Researcher: The target is an anti-sigma factor antagonist from Bacillota, possibly a single domain of it: MKIEKTVDGTAAMLSLSGSLDALTAGELEAAVAALGEGITDLVLDLEKLEYVSSAGLRQFALAQRRMAGKGSFSLVRVPAFVRDVLTMTGLINHMEVLG

The starting binder is a nanobody, numbered sequentially rather than by an antibody scheme: QVQLQESGGGLVQAGGSLRLSCAASGTISSIDGYGWYRQAPGKEREFVAAIVRDDMKFYADSVKGRFTISRDNAKNTVYLQMNSLKPEDTAVYYCAVLVRDRVTGRVTLYWGQGTQVTVSS

Modelled complex:
């Protein structure tokens, strides 16, 4: 899996490419953990995400929980299959999904 | 309108198996996926399993390795094979269909009436 980070002030965007699964979930976890304390707003750009497993969904939930009380967490450019699984698991109710 | 009919529930001993079926009927324009959910007495309804486009499957951690979701597109039917059942699997099981409105793009879950699964120790 490929993760590209862009920082603008207190906001960070992580752009995910490839598969987010049990083998790669640690990569996302590490990227979120490496964000500086000055980052209050986290955006995950999912345009190039090709697969997500339950382990991957857990990392979205952990990232949301990490940003709770600091600022915001949102998903952008969400592929249809990801949106469908977020809807069916109920996770969409705990996340801000933009476009 | 979409109607869903669950079947296959019942009473089973711990360690046993059941296969749930759910047939969708009515005006079905675009289906993004099917799901199974359950609600135990005094608890909130929880996600169990989903199957979406390209037969991509998702399971709650509590059932992974024991339950298998599948579907038959020709019959608009989704199945849940439940193996190695435990007393904590006792619940009303609901199927659902995720339908996309072709005009607005909005998605909605339509729900079945539920079928009781009881697992005795």
């Amino acid at each position: 899996m490929k993760i590209e980070k862009t920082v603008d002030g207190t906001a960070a965007m992580l752009s995910l490419s490839g598969s987010l699964d049990a083998l790669t979930a640690g990569e996302l976890e590490a990227a979120v953990a490496a964000l500086g304390e000055g980052i209050t707003d986290l955006v995950l750009d999912l345009e190039k995400l090709e697969y997500v497993s339950s382990a991957g969904l857990r990392q979205f939930a952990l990232a949301q929980r990490r940003m709770a009380g600091k600022g915001s967490f949102s998903l952008v450019r969400v592929p249809a299959f990801v949106r469908d699984v977020l809807t069916m698991t109920g996770l969409i109710n705990h996340m801000e999904v933009l476009g | 309108q979409v109607q869903l009919q669950e079947s296959g529930g019942g009473l089973v001993q711990a360690g046993g198996s059941l296969r749930l079926s759910c047939a969708a009927s009515g005006t079905i324009s675009s289906i993004d996926g099917y799901g199974w959910y359950r609600q135990a007495p005094g608890k909130e309804r929880e996600f169990v399993a989903a199957i979406v486009r390209d037969d991509m499957k998702f399971y709650a951690d509590s059932v992974k390795g024991r339950f298998t979701i599948s579907r038959d597109n020709a019959k608009n039917t989704v199945y849940l094979q439940m193996n190695s059942l435990k007393p904590e699997d006792t619940a009303v099981y609901y199927c659902a269909v995720l339908v996309r409105d072709r005009v607005t793009g909005r998605v909605t879950l339509y729900w079945g009436q539920g079928t009781q699964v009881t697992v005795s120790s």

Where do they meet?

Modeller: The site comprises the target's loop from E50 to S53 and helical residues including S54, L57, F81, D84, V85 and T87 to T89. The binder's Y37, F47, A50 and L98 surround target M88, and Y37 hydrogen-bonds to its backbone. F47 also reaches T89, and L98 reaches D84. In CDR2, M56 rests on target Y51 and F58 on L57. All structures and outcomes here come from comparing computed models, not from measurement.

Researcher: Take the starting design as the parent, meaning the best so far. Its G35 in CDR1 and L109 in CDR3 only graze target M88. What does G35I/L109V do?

Modeller: Predicted binding is reduced, and the variant has no reliable placement. A branched side chain may not fit where glycine sat, though the shorter residue at 109 could also matter.

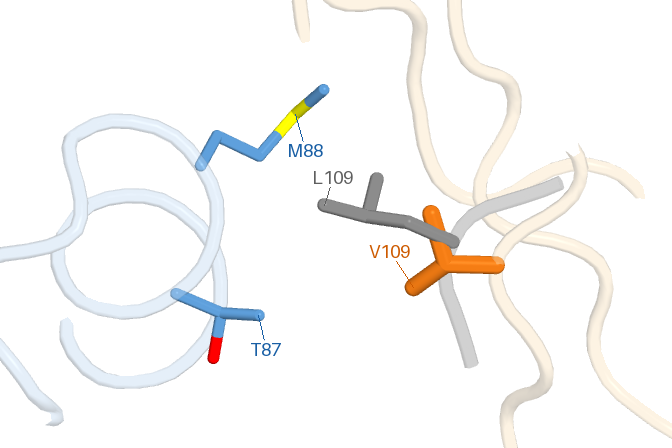
L109V on the parent's pose beside target T87 and M88, with the old side chain gray, the new one orange and target residues blue. Only one of the repeated predictions is pictured each time, with dashes for its possible hydrogen bonds; the discussion ignores those that don't recur across predictions.

Researcher: The binder's Y34 also brushes M88. How about Y34W/G35R?

Modeller: It comes out behind in the prediction, with its position uncertain. Both edits add bulk near M88, and arginine adds charge, so crowding is plausible.

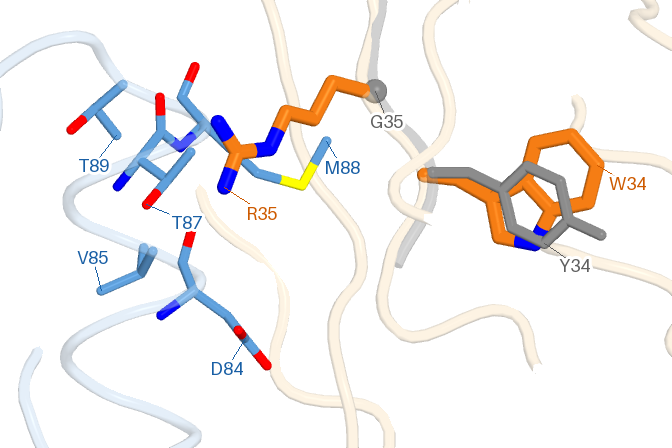
Y34W/G35R on the parent's pose, with target D84, M88 and T89.

Researcher: In G33A/Y59S, the CDR1 glycine lies at the edge of M88, while the CDR2 tyrosine has no lasting target contact.

Modeller: The pair is predicted to be harmful, and no dependable pose emerges. Glycine permits backbone angles that alanine disfavors, so CDR1 may be strained. Losing the tyrosine could also unsettle the binder itself.

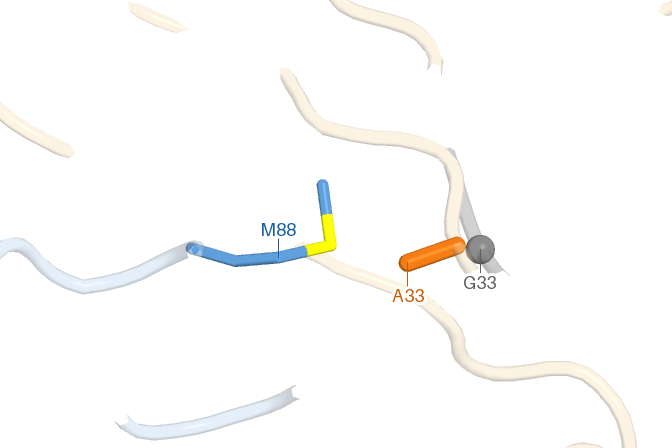
G33A on the parent's pose, near target M88.

Researcher: What about R53S/L98K? R53 in CDR2 has no consistent contact, and L98 in CDR3 lies against target D84 and M88.

Modeller: That variant is predicted to bind more weakly and lacks a convincing pose. Lysine might pair with D84, but it probably makes a poor replacement for leucine against the nonpolar M88.

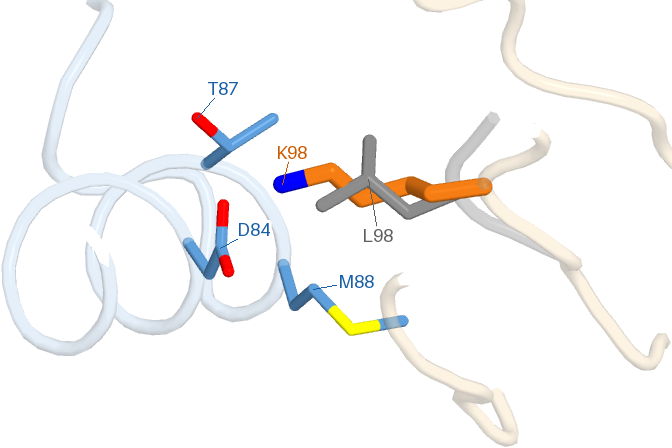
L98K on the parent's pose, with target D84, T87 and M88.

Researcher: Y59F/R100Y changes a CDR2 and a CDR3 residue, neither regularly touching the target. What happens?

Modeller: Predicted binding is essentially unchanged, so the parent stays. The binder shifts: Y100 meets target Y51, and binder D54 hydrogen-bonds to target S54, while F59 remains out of contact. Y37 and F47 lose their hold on M88, so gains and losses seem to cancel.

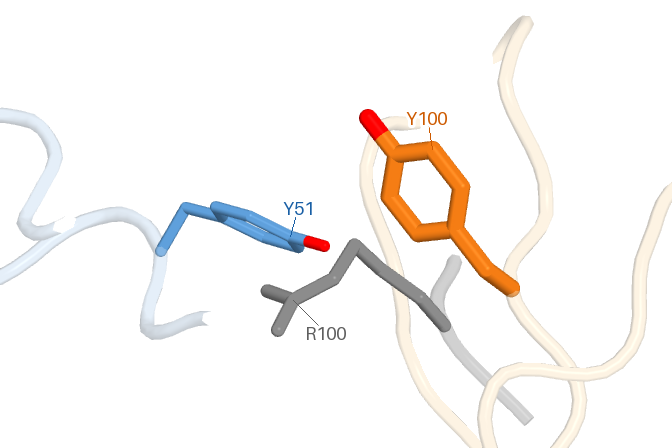
R100Y beside target Y51, with the old binder overlaid on the new pose.

Researcher: And Y34D/M56I? Y34 skims target M88, and M56 rests on Y51.

Modeller: Predicted binding is greatly improved, and this becomes the parent. D34 still only skims M88, but I56 touches both Y51 and F81. The binder's V52 now meets D84 and V85, and R53 meets F81. Removing the large ring at 34 may let CDR2 settle against the helix, although the two edits aren't separated.

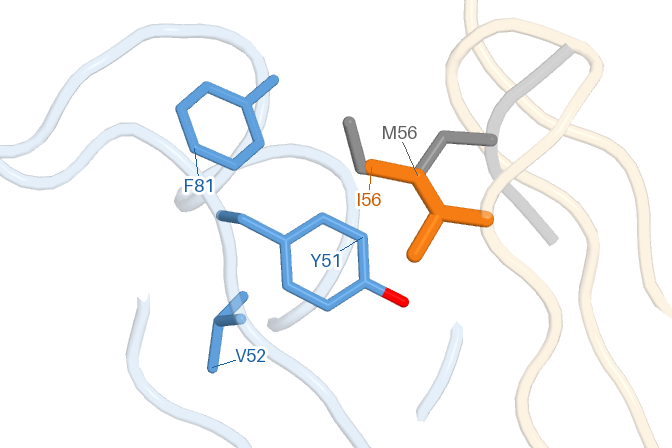
M56I with target Y51, V52 and F81.

Researcher: In this parent, L98 contacts target D84, T87 and M88, and G33 remains marginal to M88. How does G33N/L98I fare?

Modeller: It falls far behind in the prediction, with no trustworthy pose. Isoleucine branches closer to the backbone than leucine and may fit less well, or CDR1 may again miss its glycine.

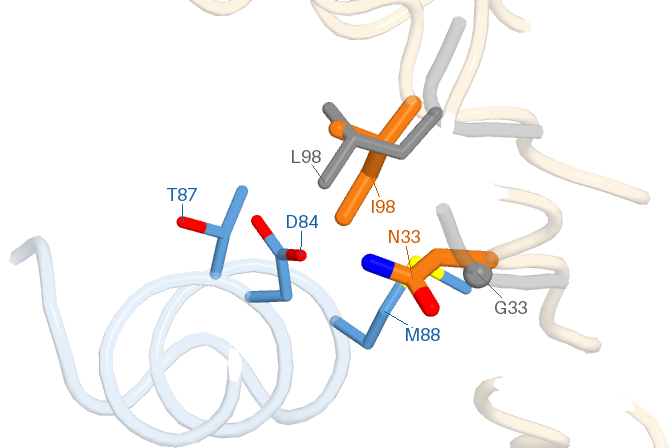
G33N/L98I with target D84, T87 and M88.

Researcher: I56M/V103Y restores methionine where isoleucine touches target Y51 and F81, and replaces a CDR3 valine that has no stable contact.

Modeller: It comes out ahead in the prediction and is the new parent. M56 keeps both aromatic partners and also reaches V85, perhaps because it is longer and more flexible. Y103 stays clear of the target, so contacts don't explain any part it plays. In hindsight, D34 looks the likelier source of the earlier gain.

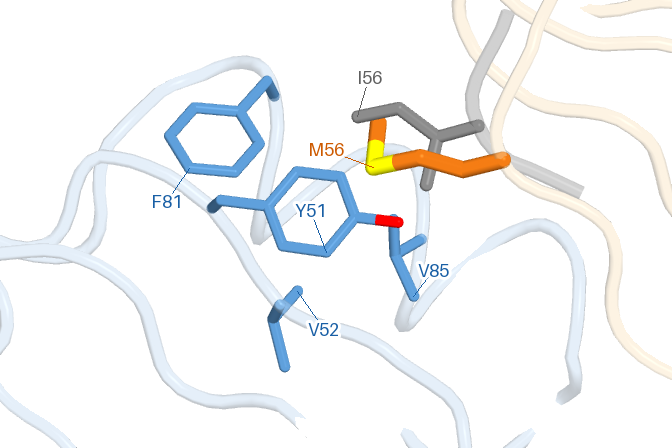
I56M with target Y51, V52, F81 and V85.

Researcher: The binder's R100 now forms a salt bridge with target D84, while G35 just borders M88. What of G35D/R100P?

Modeller: It is computed to be highly unfavorable, and the binder finds no settled position. Proline cannot make that salt bridge and restricts the CDR3 backbone. Aspartate also puts a side chain into the possibly cramped space at 35.

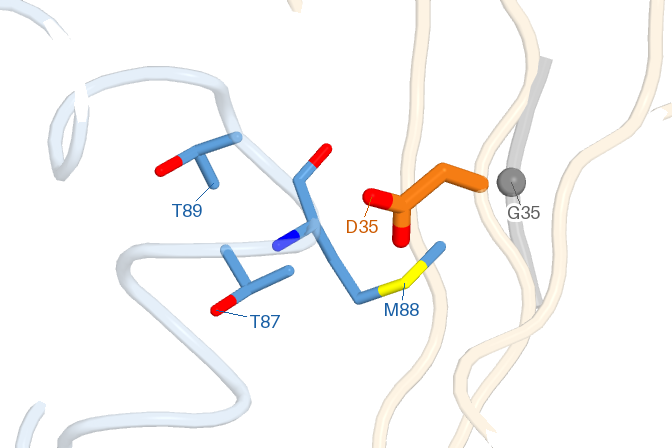
G35D on the parent's pose, with target T87, M88 and T89.

Researcher: Consider G33D/L109V. G33 is still peripheral to M88, but L109 now presses against it.

Modeller: Predicted binding is sharply reduced, leaving the pose in doubt. Aspartate could strain CDR1 or repel target D84, and valine may be too short at 109. Each variant replacing G33 has lost ground, though always with a second edit.

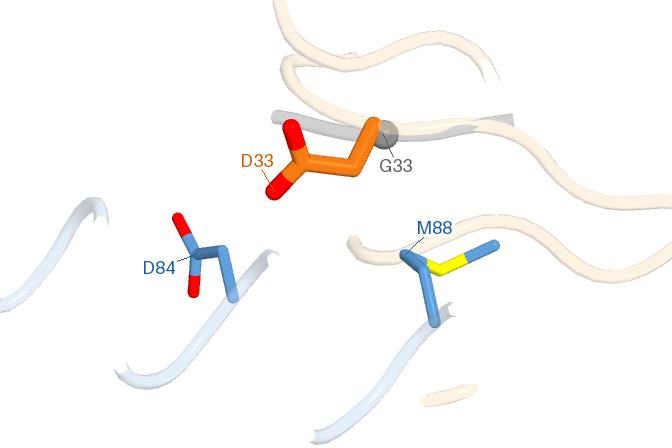
G33D on the parent's pose, with target D84 and M88.

Researcher: The binder's D32 in CDR1 touches target D84 despite their like charges, and its V52 sits against D84, V85 and M88. What does D32E/V52I give?

Modeller: Much weaker predicted binding. E32 leaves the target, and I52 retains only M88. M56 loses V85, and Y37 loses a hydrogen bond that the parent makes to the backbone of target G90. Separating the acids evidently doesn't compensate, and the larger isoleucine may push CDR2 off the helix.

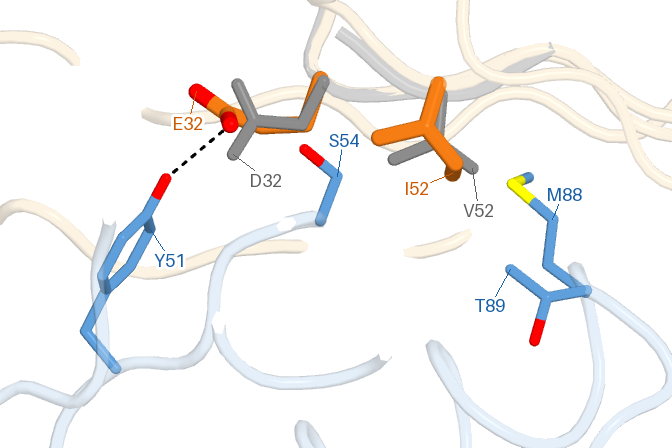
D32E/V52I with target Y51, S54, M88 and T89, the old binder overlaid on the new pose.

Researcher: G35 and the binder's A96, at the base of CDR3, both make only glancing contact with M88. What about G35N/A96D?

Modeller: The pair is predicted to be very harmful, and the placement is unreliable. Both bring larger, polar groups toward a methionine. Nonpolar, positive, negative and neutral polar replacements at 35 have now all accompanied losses, which suggests a lack of room.

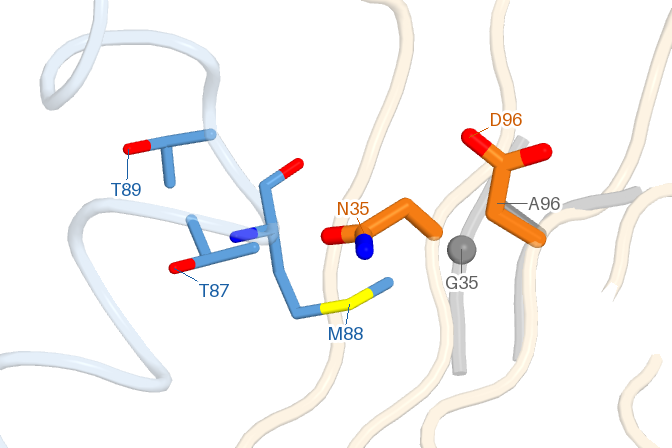
G35N/A96D on the parent's pose, with target T87, M88 and T89.

Researcher: V52T/R53T changes the valine against target D84, V85 and M88, and an arginine that now lies on F81 and forms a salt bridge with D84.

Modeller: It ends up far behind in the prediction, without a well-defined pose. Threonine keeps valine's shape but brings a hydroxyl to a largely nonpolar contact. At 53 it lacks arginine's reach and charge. Either could be costly.

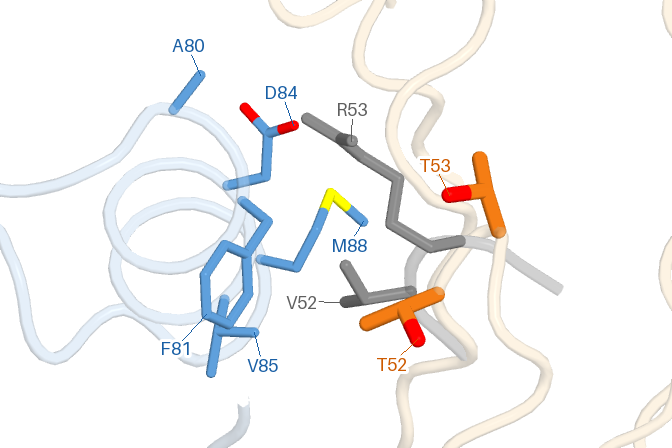
V52T/R53T on the parent's pose, with target F81, D84, V85 and M88.

Researcher: And V52I/T104N, pairing that same valine with a CDR3 threonine that makes no regular contact?

Modeller: Predicted binding is reduced. I52 keeps D84, V85 and M88, and N104 stays off the target, so the contacts offer no clear explanation. Isoleucine may be a little too large.

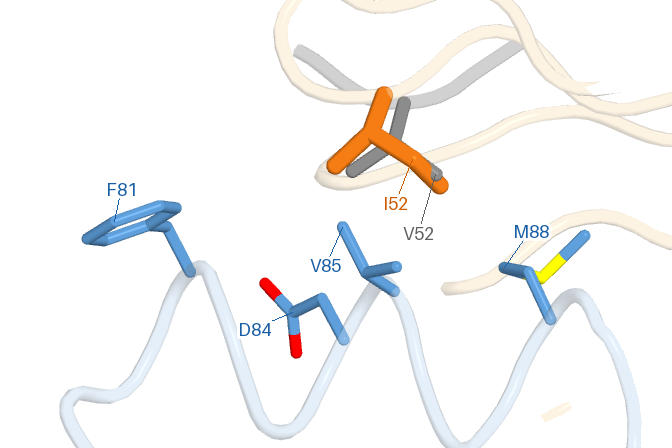
V52I with target F81, D84, V85 and M88.

Researcher: How about D34I/M56V? D34 hardly reaches M88, while M56 spans target Y51, F81 and V85.

Modeller: This variant is predicted to bind far more weakly, and its position is unresolved. Valine probably cannot span that patch. The variant also gives up D34, which may matter despite its minimal contact.

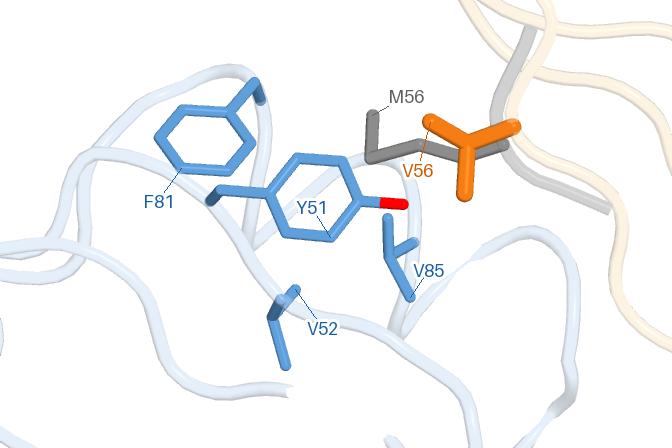
M56V on the parent's pose, with target Y51, V52, F81 and V85.

Researcher: V52S/L109N replaces the valine on target D84, V85 and M88 and the leucine on M88. What is the result?

Modeller: It is computed to be strongly unfavorable, and no credible pose appears. Both edits swap hydrocarbon for polar groups, probably leaving V85 and M88 poorly covered.

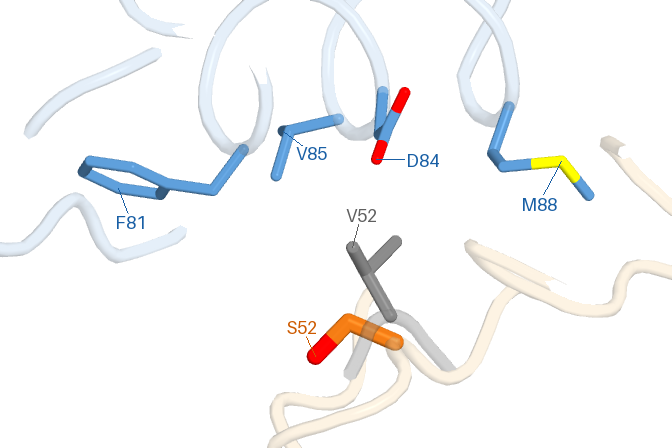
V52S on the parent's pose, with target F81, D84, V85 and M88.

Researcher: In K57E/L109I, the CDR2 lysine grazes target S54, and the leucine is again the one against M88.

Modeller: Predicted binding is improved, making this the parent. E57 still grazes S54, and I109 only brushes T87. R53 gains a hydrogen bond to the backbone of target E50, and M56 reaches target V52. Meanwhile R53 loses its salt bridge, the binder's V52 leaves M88, and Y37 loses its bond to G90. The benefit may come from CDR2 settling toward the target's loop, but neither edit can be credited alone.

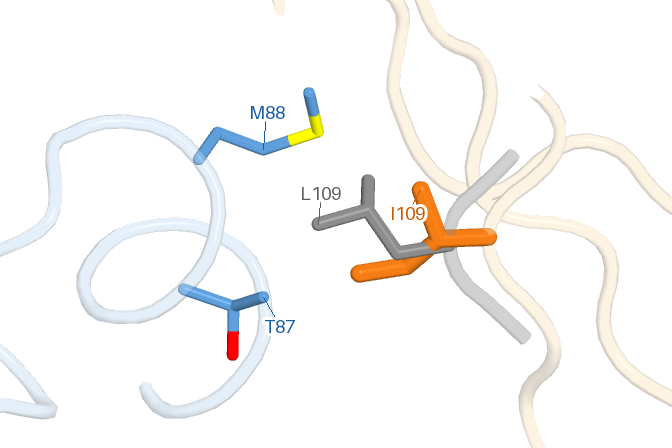
L109I with target T87 and M88.

Researcher: What does D34S/V52M do? D34 remains at the fringe of M88, and the binder's V52 contacts D84 and V85.

Modeller: Predicted binding drops steeply. S34 stays marginal, but the pose moves and M52 lands on T89. Y37's hydrogen bond switches from the M88 backbone to that of T87, F47 meets G90, and D32 leaves D84. Methionine may be too long for valine's place, pushing the interface out of register.

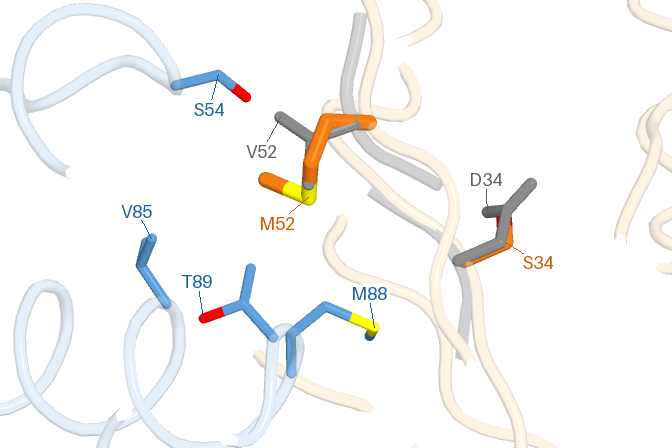
D34S/V52M with target S54, V85, M88 and T89, the old binder overlaid on the new pose.

Researcher: Which design is best overall?

Modeller: The one carrying Y34D/K57E/V103Y/L109I. It is far ahead of the start in the prediction, with a confidently modelled interface: QVQLQESGGGLVQAGGSLRLSCAASGTISSIDGDGWYRQAPGKEREFVAAIVRDDMEFYADSVKGRFTISRDNAKNTVYLQMNSLKPEDTAVYYCAVLVRDRYTGRVTIYWGQGTQVTVSS

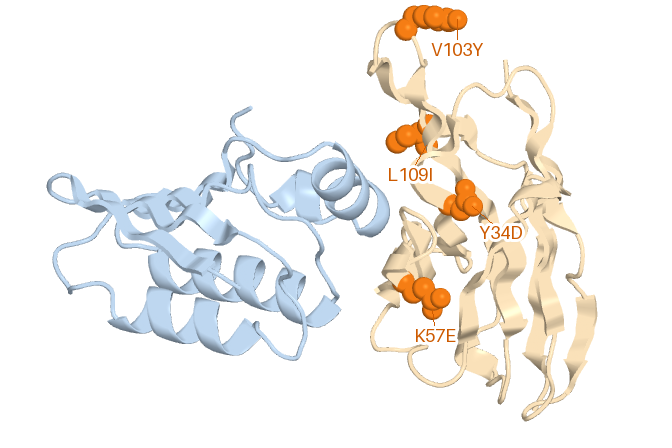
The final complex, with the target pale blue, the binder pale orange and side chains that differ from the start as orange spheres.

Researcher: So what does this target want from a binder?

Modeller: The predictions favor a nonpolar enclosure for target M88, built from the binder's Y37, F47, A50 and L98, with Y37 hydrogen-bonding to the target backbone. In CDR2 they favor a compact valine at 52 against D84 and V85, a flexible methionine at 56 across Y51 and F81, and an aromatic F58 covering the target's V52 to S54, L57, V85 and T89. Long arginines supply polar contacts: R53 lies on F81 and bonds to the E50 backbone, while R100 pairs with D84.

They also favor keeping G33 and G35, with aspartate at 34 and isoleucine at 109. The changes to avoid are added bulk or polarity around M88, a larger or polar residue at 52, and a short one at 56. Because the edits come in pairs, these preferences for individual positions remain inferences.